Biochemist: The target is a DUF6036 domain-containing protein from Bacillota: MLEYESTIISPKYKERAIKLNKFRYLNVYLLSPEDIIVSKIIRLEQKDIEDIDELIEIADKELINQIIDEVLLRDDLYESKKNQFIKRLPQFKERYYV

The starting binder is a nanobody, numbered sequentially along its chain: QVQLQESGGGLVQAGGSLRLSCAASGNIGIIILMGWYRQAPGKERELVASITERGRTKYADSVKGRFTISRDNAKNTVYLQMNSLKPEDTAVYYCAAYILFLDPSRGSVSGTNLYWGQGTQVTVSS

A model of the two together, with the target as the first chain:
Amino acid sequence: MLEYESTIISPKYKERAIKLNKFRYLNVYLLSPEDIIVSKIIRLEQKDIEDIDELIEIADKELINQIIDEVLLRDDLYESKKNQFIKRLPQFKERYYV
Amino acid sequence: QVQLQESGGGLVQAGGSLRLSCAASGNIGIIILMGWYRQAPGKERELVASITERGRTKYADSVKGRFTISRDNAKNTVYLQMNSLKPEDTAVYYCAAYILFLDPSRGSVSGTNLYWGQGTQVTVSS
Repeated sequence: MLEYESTIISPKYKERAIKLNKFRYLNVYLLSPEDIIVSKIIRLEQKDIEDIDELIEIADKELINQIIDEVLLRDDLYESKKNQFIKRLPQFKERYYV
Repeated sequence: QVQLQESGGGLVQAGGSLRLSCAASGNIGIIILMGWYRQAPGKERELVASITERGRTKYADSVKGRFTISRDNAKNTVYLQMNSLKPEDTAVYYCAAYILFLDPSRGSVSGTNLYWGQGTQVTVSS
């Protein structure tokens, strides 16, 4: 289960996600490929790069840019978390031509 | 060194308009996000509006429909058009920017920081 406040994702992730209705008493969502990719930007270690390399082939790059902006516009992130996310953007954008 | 300078504040009657400007100068780097915050006496500083490099915006609920943020990337300047002003809008307005710095010799990030302007007073009289 993701904690939205502690996870660096777009506040609009549910608009793109598939809700799984099999689970009573739990709300389970499958994130879009683009939301998953953006969630990995703040860490961007080798495992994250491997995951993004697979997902980027089916992802809409303009939507990735939109989701990055949605994260940047959050006003509930600690300054240190927002700075860390921003620091990763040049490497991410260079590698994936986003 | 980065400097953010606000202008355009002042005294206005309720229902009136003001346009705030914030110009960034110095060794600016890449401005990722700019915004306006405000602080009324005895209250916490709050986000009013913010705008990304690509032009996407966010507004506080209390100002939606009345305030418009815009950005001129060529001038490194952000604007806040404030229409239909209310006494509740009275506050010191601060410009803020998240700025990224690159090390061109290494092709890597040399730093990032949040910068604040000095503030400009907006007073709305009834």

Structural biologist: All the structures and binding effects here come from computation rather than measurement.

Biochemist: The first trial puts aspartate in place of Thr112, a binder CDR3 residue resting on the target's Lys87. True or false: this would favor binding.

Structural biologist: False; predicted binding is about the same. Asp112 leaves Lys87 and only grazes target Asn83. Elsewhere, binder Leu33 meets target Leu72 and binder Asn113 hydrogen-bonds to Asn83, while binder Val109 loses target Pro90, so gains and losses may cancel. The starting design remains the template, meaning the best design so far.

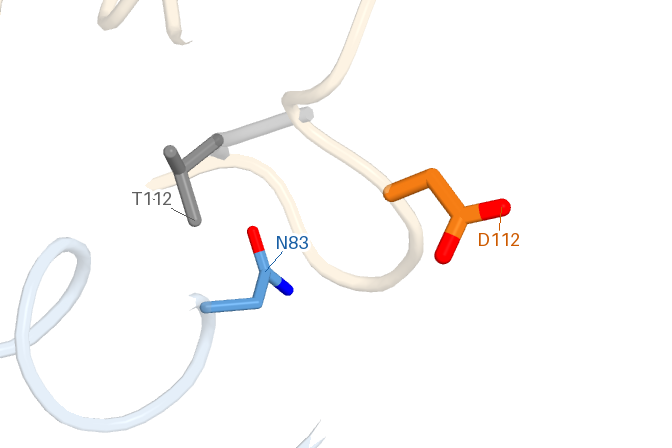
Aspartate in place of Thr112 near target Asn83, with the old binder overlaid on the new pose, the old side chain gray, the new orange and target residues blue. Here and below, any dashes link polar atoms that lie close in one sampled model; the text counts only contacts that most of the models share.

Biochemist: Next come lysine in place of Ile51, tyrosine in place of Lys58 and valine in place of Thr112. In CDR2, Ile51 brushes target Leu73, while Lys58 lies against it and forms a salt bridge with target Asp75. Does this variant outperform the template?

Structural biologist: No, it is predicted to underperform badly, with no reliable binding arrangement. Losing the salt bridge or putting a charge at 51 could be responsible, but the effects cannot be separated.

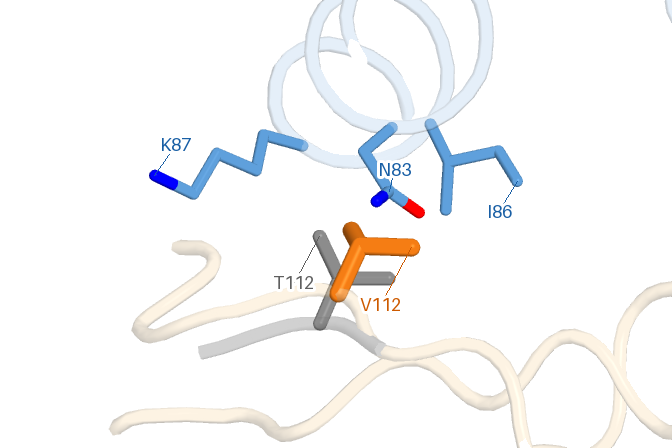
Valine in place of Thr112, overlaid on the earlier pose beside target Asn83, Ile86 and Lys87.

Biochemist: Does threonine in place of Ile51 alone, at that slight contact with target Leu73, enhance binding?

Structural biologist: No, it sharply reduces predicted binding, and the complex becomes uncertain. So faint a contact hardly explains that; isoleucine may instead support CDR2 by packing within the nanobody.

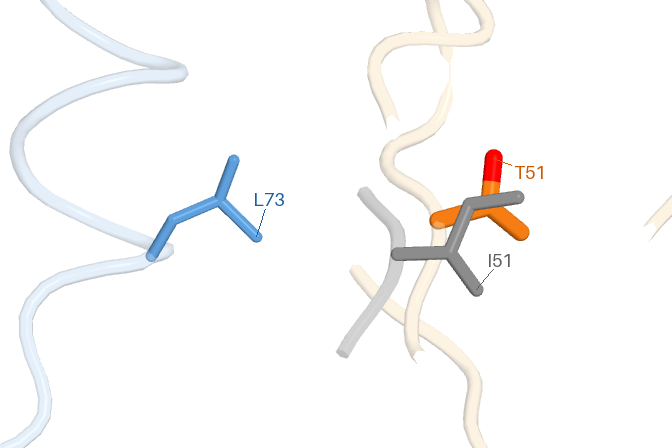
Threonine in place of Ile51, near target Leu73.

Biochemist: Take valine in place of Thr112 by itself, where threonine touches target Lys87. Is that deleterious?

Structural biologist: No; it is predicted to be advantageous, and it enters the template. Val112 nestles against target Asn83, Ile86 and Lys87, and binder Arg54 gains a salt bridge to target Asp69. Valine keeps threonine's branched shape but trades hydroxyl for methyl, which probably suits Ile86 and the hydrocarbon stem of Lys87.

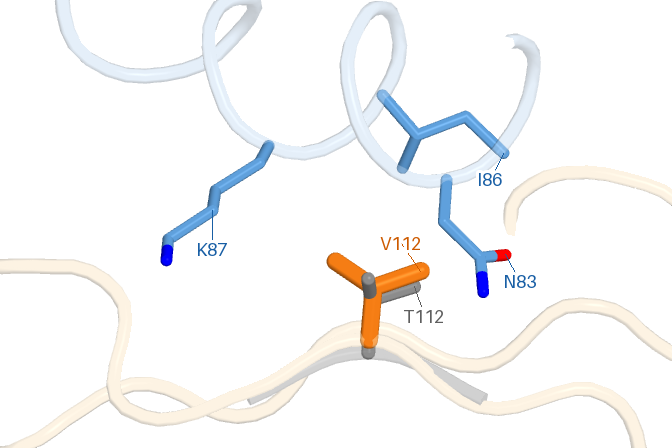
Valine in place of Thr112, with target Asn83, Ile86 and Lys87.

Biochemist: Is the binder improved by isoleucine in place of Ser110, a CDR3 residue with no lasting target contact?

Structural biologist: It appears so in the predictions, and Ile110 is carried forward. It makes no consistent contact either, and binder Tyr98 loses target Asn83, so the contacts don't explain the gain. An effect on loop shape is possible.

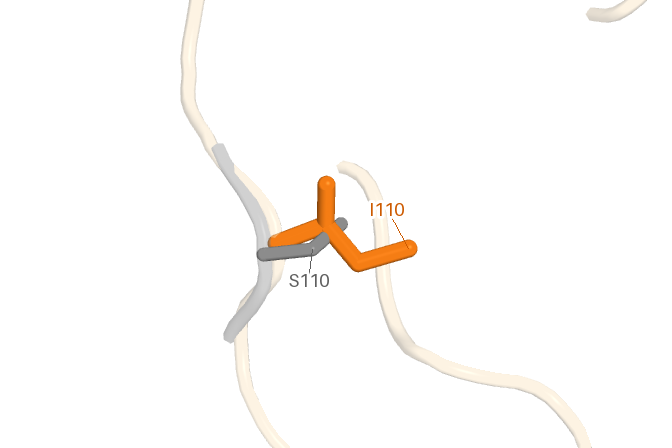
Isoleucine in place of Ser110, with no target residue close enough to draw.

Biochemist: Now aspartate in place of Lys58, histidine in place of Leu102 and lysine in place of Leu114. On the target, the first touches Leu73 and Asp75, the second Pro90 and the third Glu79. True or false: these replacements would favor binding.

Structural biologist: False; they are expected to disfavor it. Asp58 keeps Leu73 but loses the salt bridge, and His102 lets go of Pro90. Lys114 still touches Glu79, and binder Tyr98 regains target Asn83. Repulsion between Asp58 and Asp75 is one plausible cost, and the lost proline contact another.

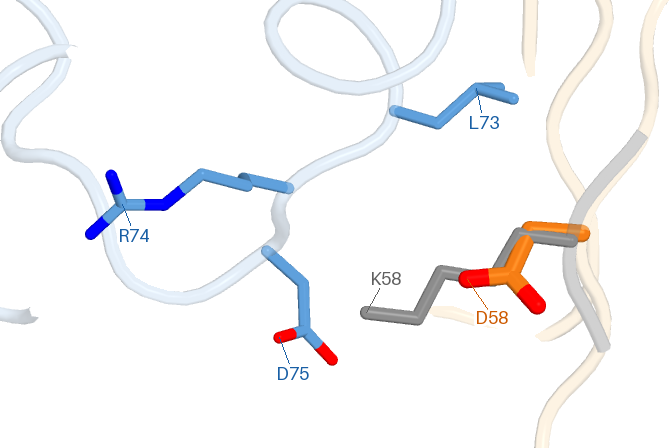
Aspartate in place of Lys58, with target Leu73, Arg74 and Asp75.

Biochemist: Binder Val112 sits against target Asn83, Ile86 and Lys87. Does glutamine in place of Val112 outperform the template?

Structural biologist: No, computed binding is far poorer, and no dependable pose emerges. Glutamine is probably too long and polar for that patch.

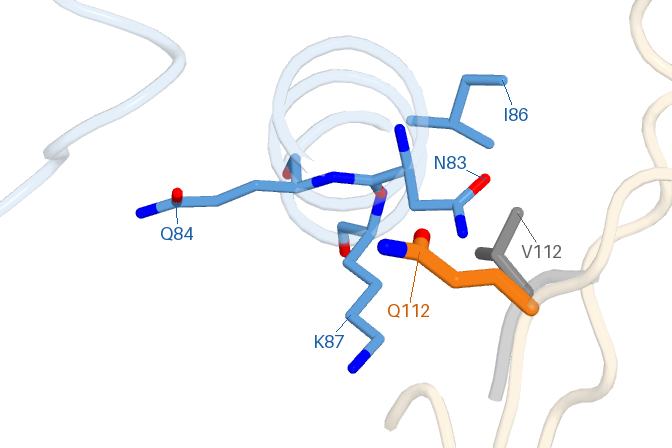
Glutamine in place of Val112, overlaid on the earlier pose beside target Asn83, Gln84, Ile86 and Lys87.

Biochemist: Does asparagine in place of Ile51, which skims target Leu73, enhance binding?

Structural biologist: No, predicted binding drops steeply, leaving the binder's placement uncertain. Together with threonine's result, that suggests the position needs hydrophobic bulk.

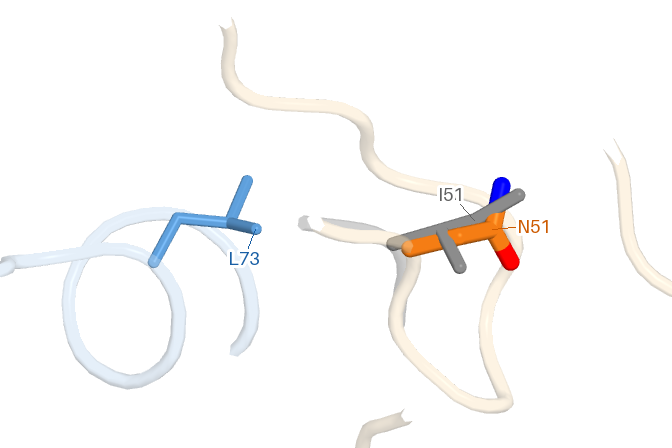
Asparagine in place of Ile51, overlaid on the earlier pose near target Leu73.

Biochemist: Consider valine in place of Thr52, arginine in place of Leu102 and leucine in place of Val109. Thr52 hydrogen-bonds to target Asp69 and touches target Leu72 and Leu73. The other two meet target Pro90, with Val109 also reaching target Lys87. Is the combination deleterious?

Structural biologist: Yes, severely so in the predictions, which give no trustworthy complex. Valine lacks the hydroxyl to bond with Asp69, and the larger CDR3 residues may fit poorly around Pro90. No single replacement can be blamed.

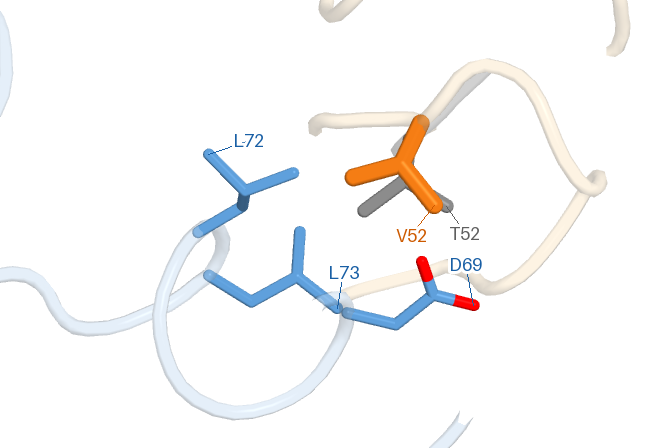
Valine in place of Thr52, with target Asp69, Leu72 and Leu73.

Biochemist: Is the binder improved by leucine in place of Val112, against target Asn83, Ile86 and Lys87?

Structural biologist: It appears not; modelled binding worsens. Leu112 keeps all those partners, but binder Leu100 loses target Ile86 and binder Leu114 loses target Glu79. The extra bulk seems to displace its neighbors, so size probably matters alongside hydrophobicity.

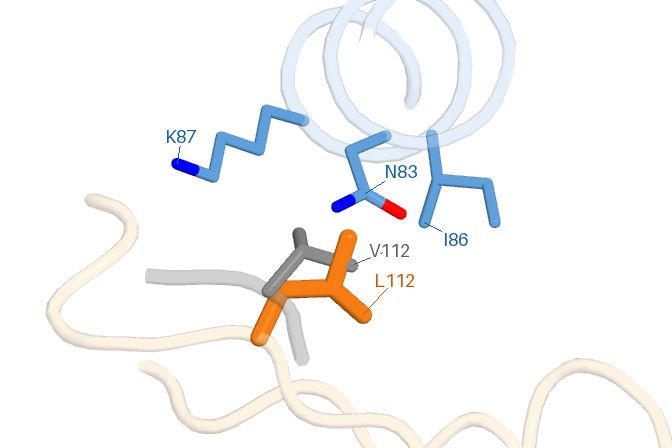
Leucine in place of Val112, with target Asn83, Ile86 and Lys87.

Biochemist: Binder Ser50 only just reaches target Leu73. True or false: arginine in place of Ser50 would favor binding.

Structural biologist: False; it is predicted to disfavor binding strongly, with no clear docking arrangement. There may be no room for a long, charged side chain here.

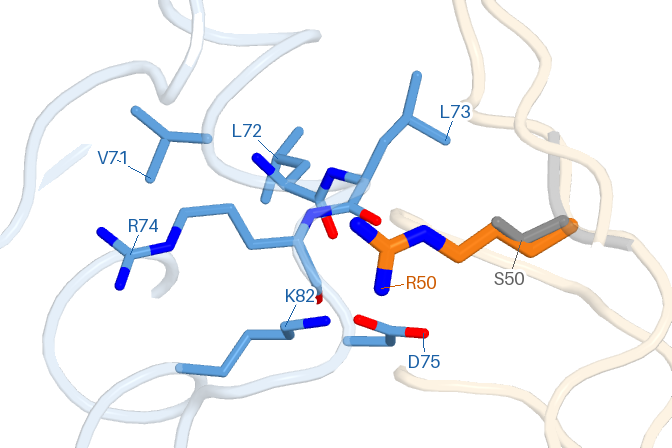
Arginine in place of Ser50, overlaid on the earlier pose beside target Val71 through Asp75 and Lys82.

Biochemist: Next are methionine in place of Ile32, alanine in place of Leu33 and proline in place of Thr57. In CDR1, Ile32 rests on target Leu72 and Ile86, while Leu33 grazes target Leu72, Leu73 and Lys82. Thr57 brushes Leu73. Does this variant outperform the template?

Structural biologist: No, it falls far short in the predictions and cannot be placed reliably. Disturbed hydrophobic packing in CDR1 or a proline constraining CDR2 could each contribute.

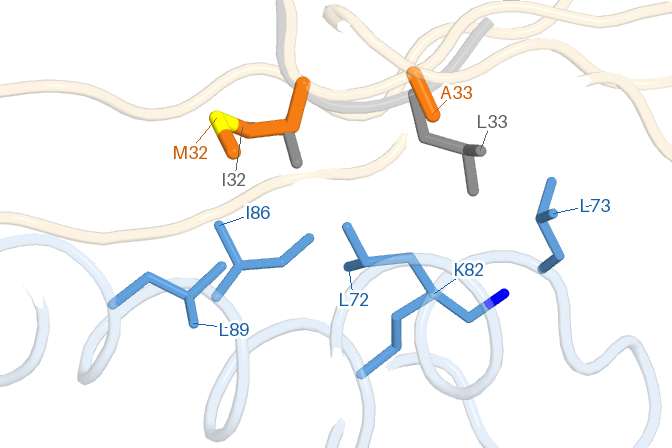
Methionine in place of Ile32 and alanine in place of Leu33, overlaid on the earlier pose beside target Leu72, Leu73, Lys82, Ile86 and Leu89.

Biochemist: Does arginine in place of Leu114, which lies against target Glu79, enhance binding?

Structural biologist: No, it greatly reduces computed binding. Yet Arg114 keeps that contact and adds a salt bridge to Glu79, so the contacts don't account for the loss. Perhaps the charge pair fails to repay the cost of shedding water.

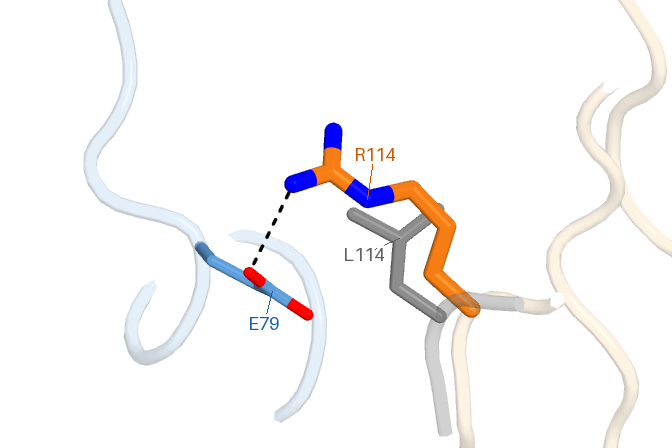
Arginine in place of Leu114, with target Glu79.

Biochemist: Now valine in place of Ile28, serine in place of Arg56 and threonine in place of Ser108. Only Arg56 steadily engages the target, touching its Gln66 and forming a salt bridge with its Asp69. Is this set deleterious?

Structural biologist: No; it is predicted to be advantageous, and all three join the template. Ser56 gives up Gln66 and the salt bridge but sits against Asp69 and hydrogen-bonds to it. Val28 and Thr108 make no persistent target contact. A compact donor may fit better beside Asp69, though the gain belongs to the set.

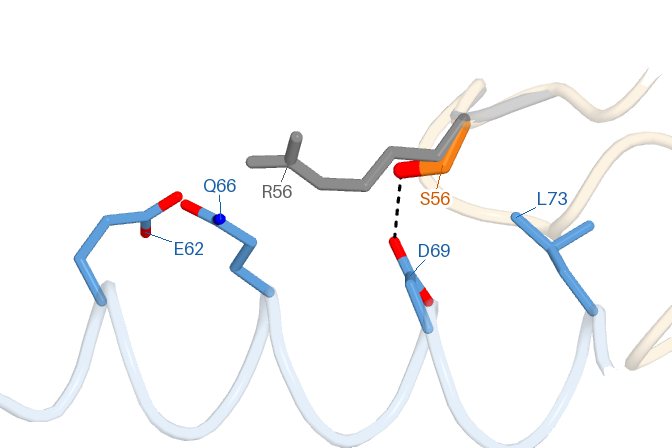
Serine in place of Arg56, with target Glu62, Gln66, Asp69 and Leu73.

Biochemist: Binder Arg54 forms salt bridges with target Glu62 and Asp69 and leans on target Asn65. Is the binder improved by serine in place of Arg54?

Structural biologist: It appears not; predicted binding worsens. Ser54 hydrogen-bonds to Asp69 but loses Glu62 and Asn65. Spanning this acidic patch probably takes arginine's reach and charge.

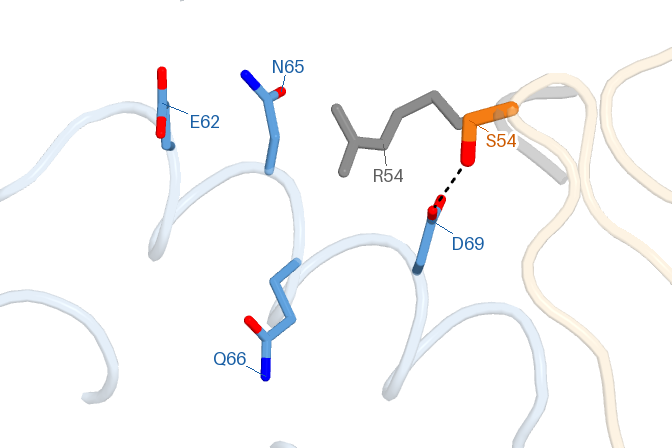
Serine in place of Arg54, with target Glu62, Asn65, Gln66 and Asp69.

Biochemist: True or false: aspartate in place of Thr57, which lightly touches target Leu73, would favor binding.

Structural biologist: False; computed binding is essentially unaffected, so the template keeps threonine. Asp57 touches Leu73 just as lightly, suggesting this side chain contributes little.

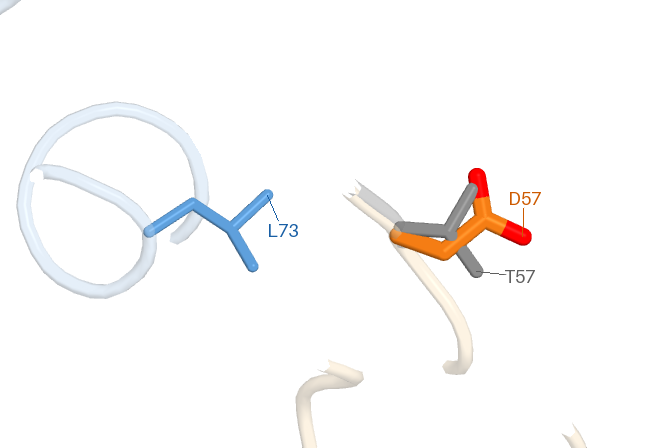
Aspartate in place of Thr57, near target Leu73.

Biochemist: Take isoleucine in place of Thr52, methionine in place of Leu102 and serine in place of Val112. On the target, the first engages Asp69, Leu72 and Leu73, the second Pro90, and the third Asn83, Ile86 and Lys87. Does this variant outperform the template?

Structural biologist: No, it is predicted to do much worse, without a convincing bound structure. Removing the hydroxyl at 52 and the nonpolar bulk at 112 may both hurt, but none of the three is isolated.

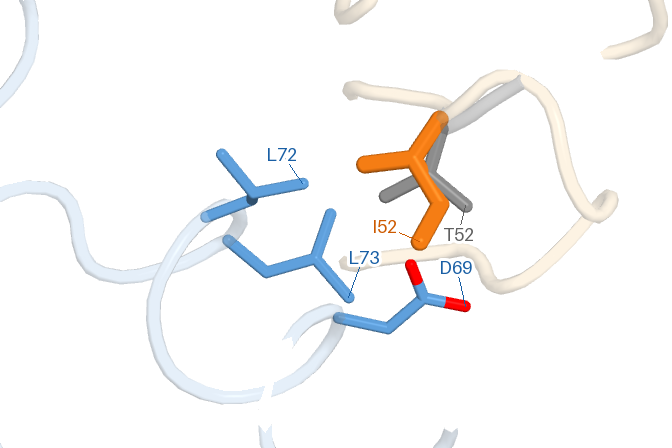
Isoleucine in place of Thr52, overlaid on the earlier pose beside target Asp69, Leu72 and Leu73.

Biochemist: Which design is best overall?

Structural biologist: The one carrying Val28, Ser56, Thr108, Ile110 and Val112. Its interface is confidently modelled, and its predicted binding is far better than the starting design's: QVQLQESGGGLVQAGGSLRLSCAASGNVGIIILMGWYRQAPGKERELVASITERGSTKYADSVKGRFTISRDNAKNTVYLQMNSLKPEDTAVYYCAAYILFLDPSRGTVIGVNLYWGQGTQVTVSS

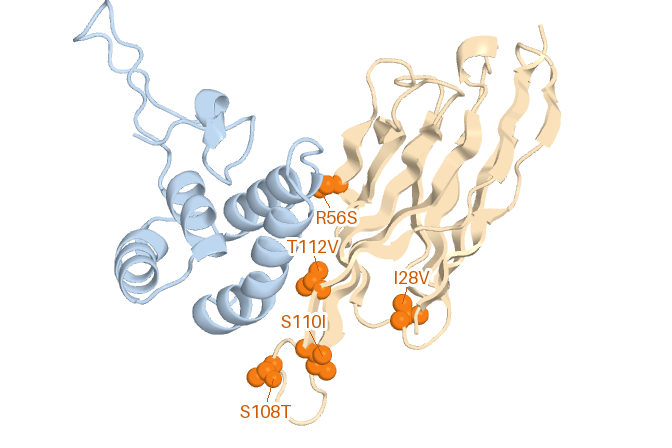
The whole final complex, with the target pale blue, the binder pale orange and side chains that differ from the start as orange spheres.

Biochemist: What does this target want from a binder?

Structural biologist: For its acidic residues, the predictions favor well-placed charges and hydrogen-bond donors in CDR2: Arg54 spanning target Glu62 and Asp69, small hydroxyl-bearing Thr52 and Ser56 at Asp69, and Lys58 paired with target Asp75, which framework Leu47 also touches.

Around target Leu72, Ile86 and Pro90, they favor hydrophobic cover from binder Ile32, Tyr98, Leu100, Leu102 and Val109, though none of these is varied alone. Compact valine does best of the residues tried at binder position 112, and isoleucine is preferred at 51 and 110 despite little or no target contact.

They disfavor polar replacements at binder position 51, arginine at 50, serine at 54 and longer side chains at 112. They also favor keeping leucine at 114 over arginine, even with a salt bridge to target Glu79 on offer.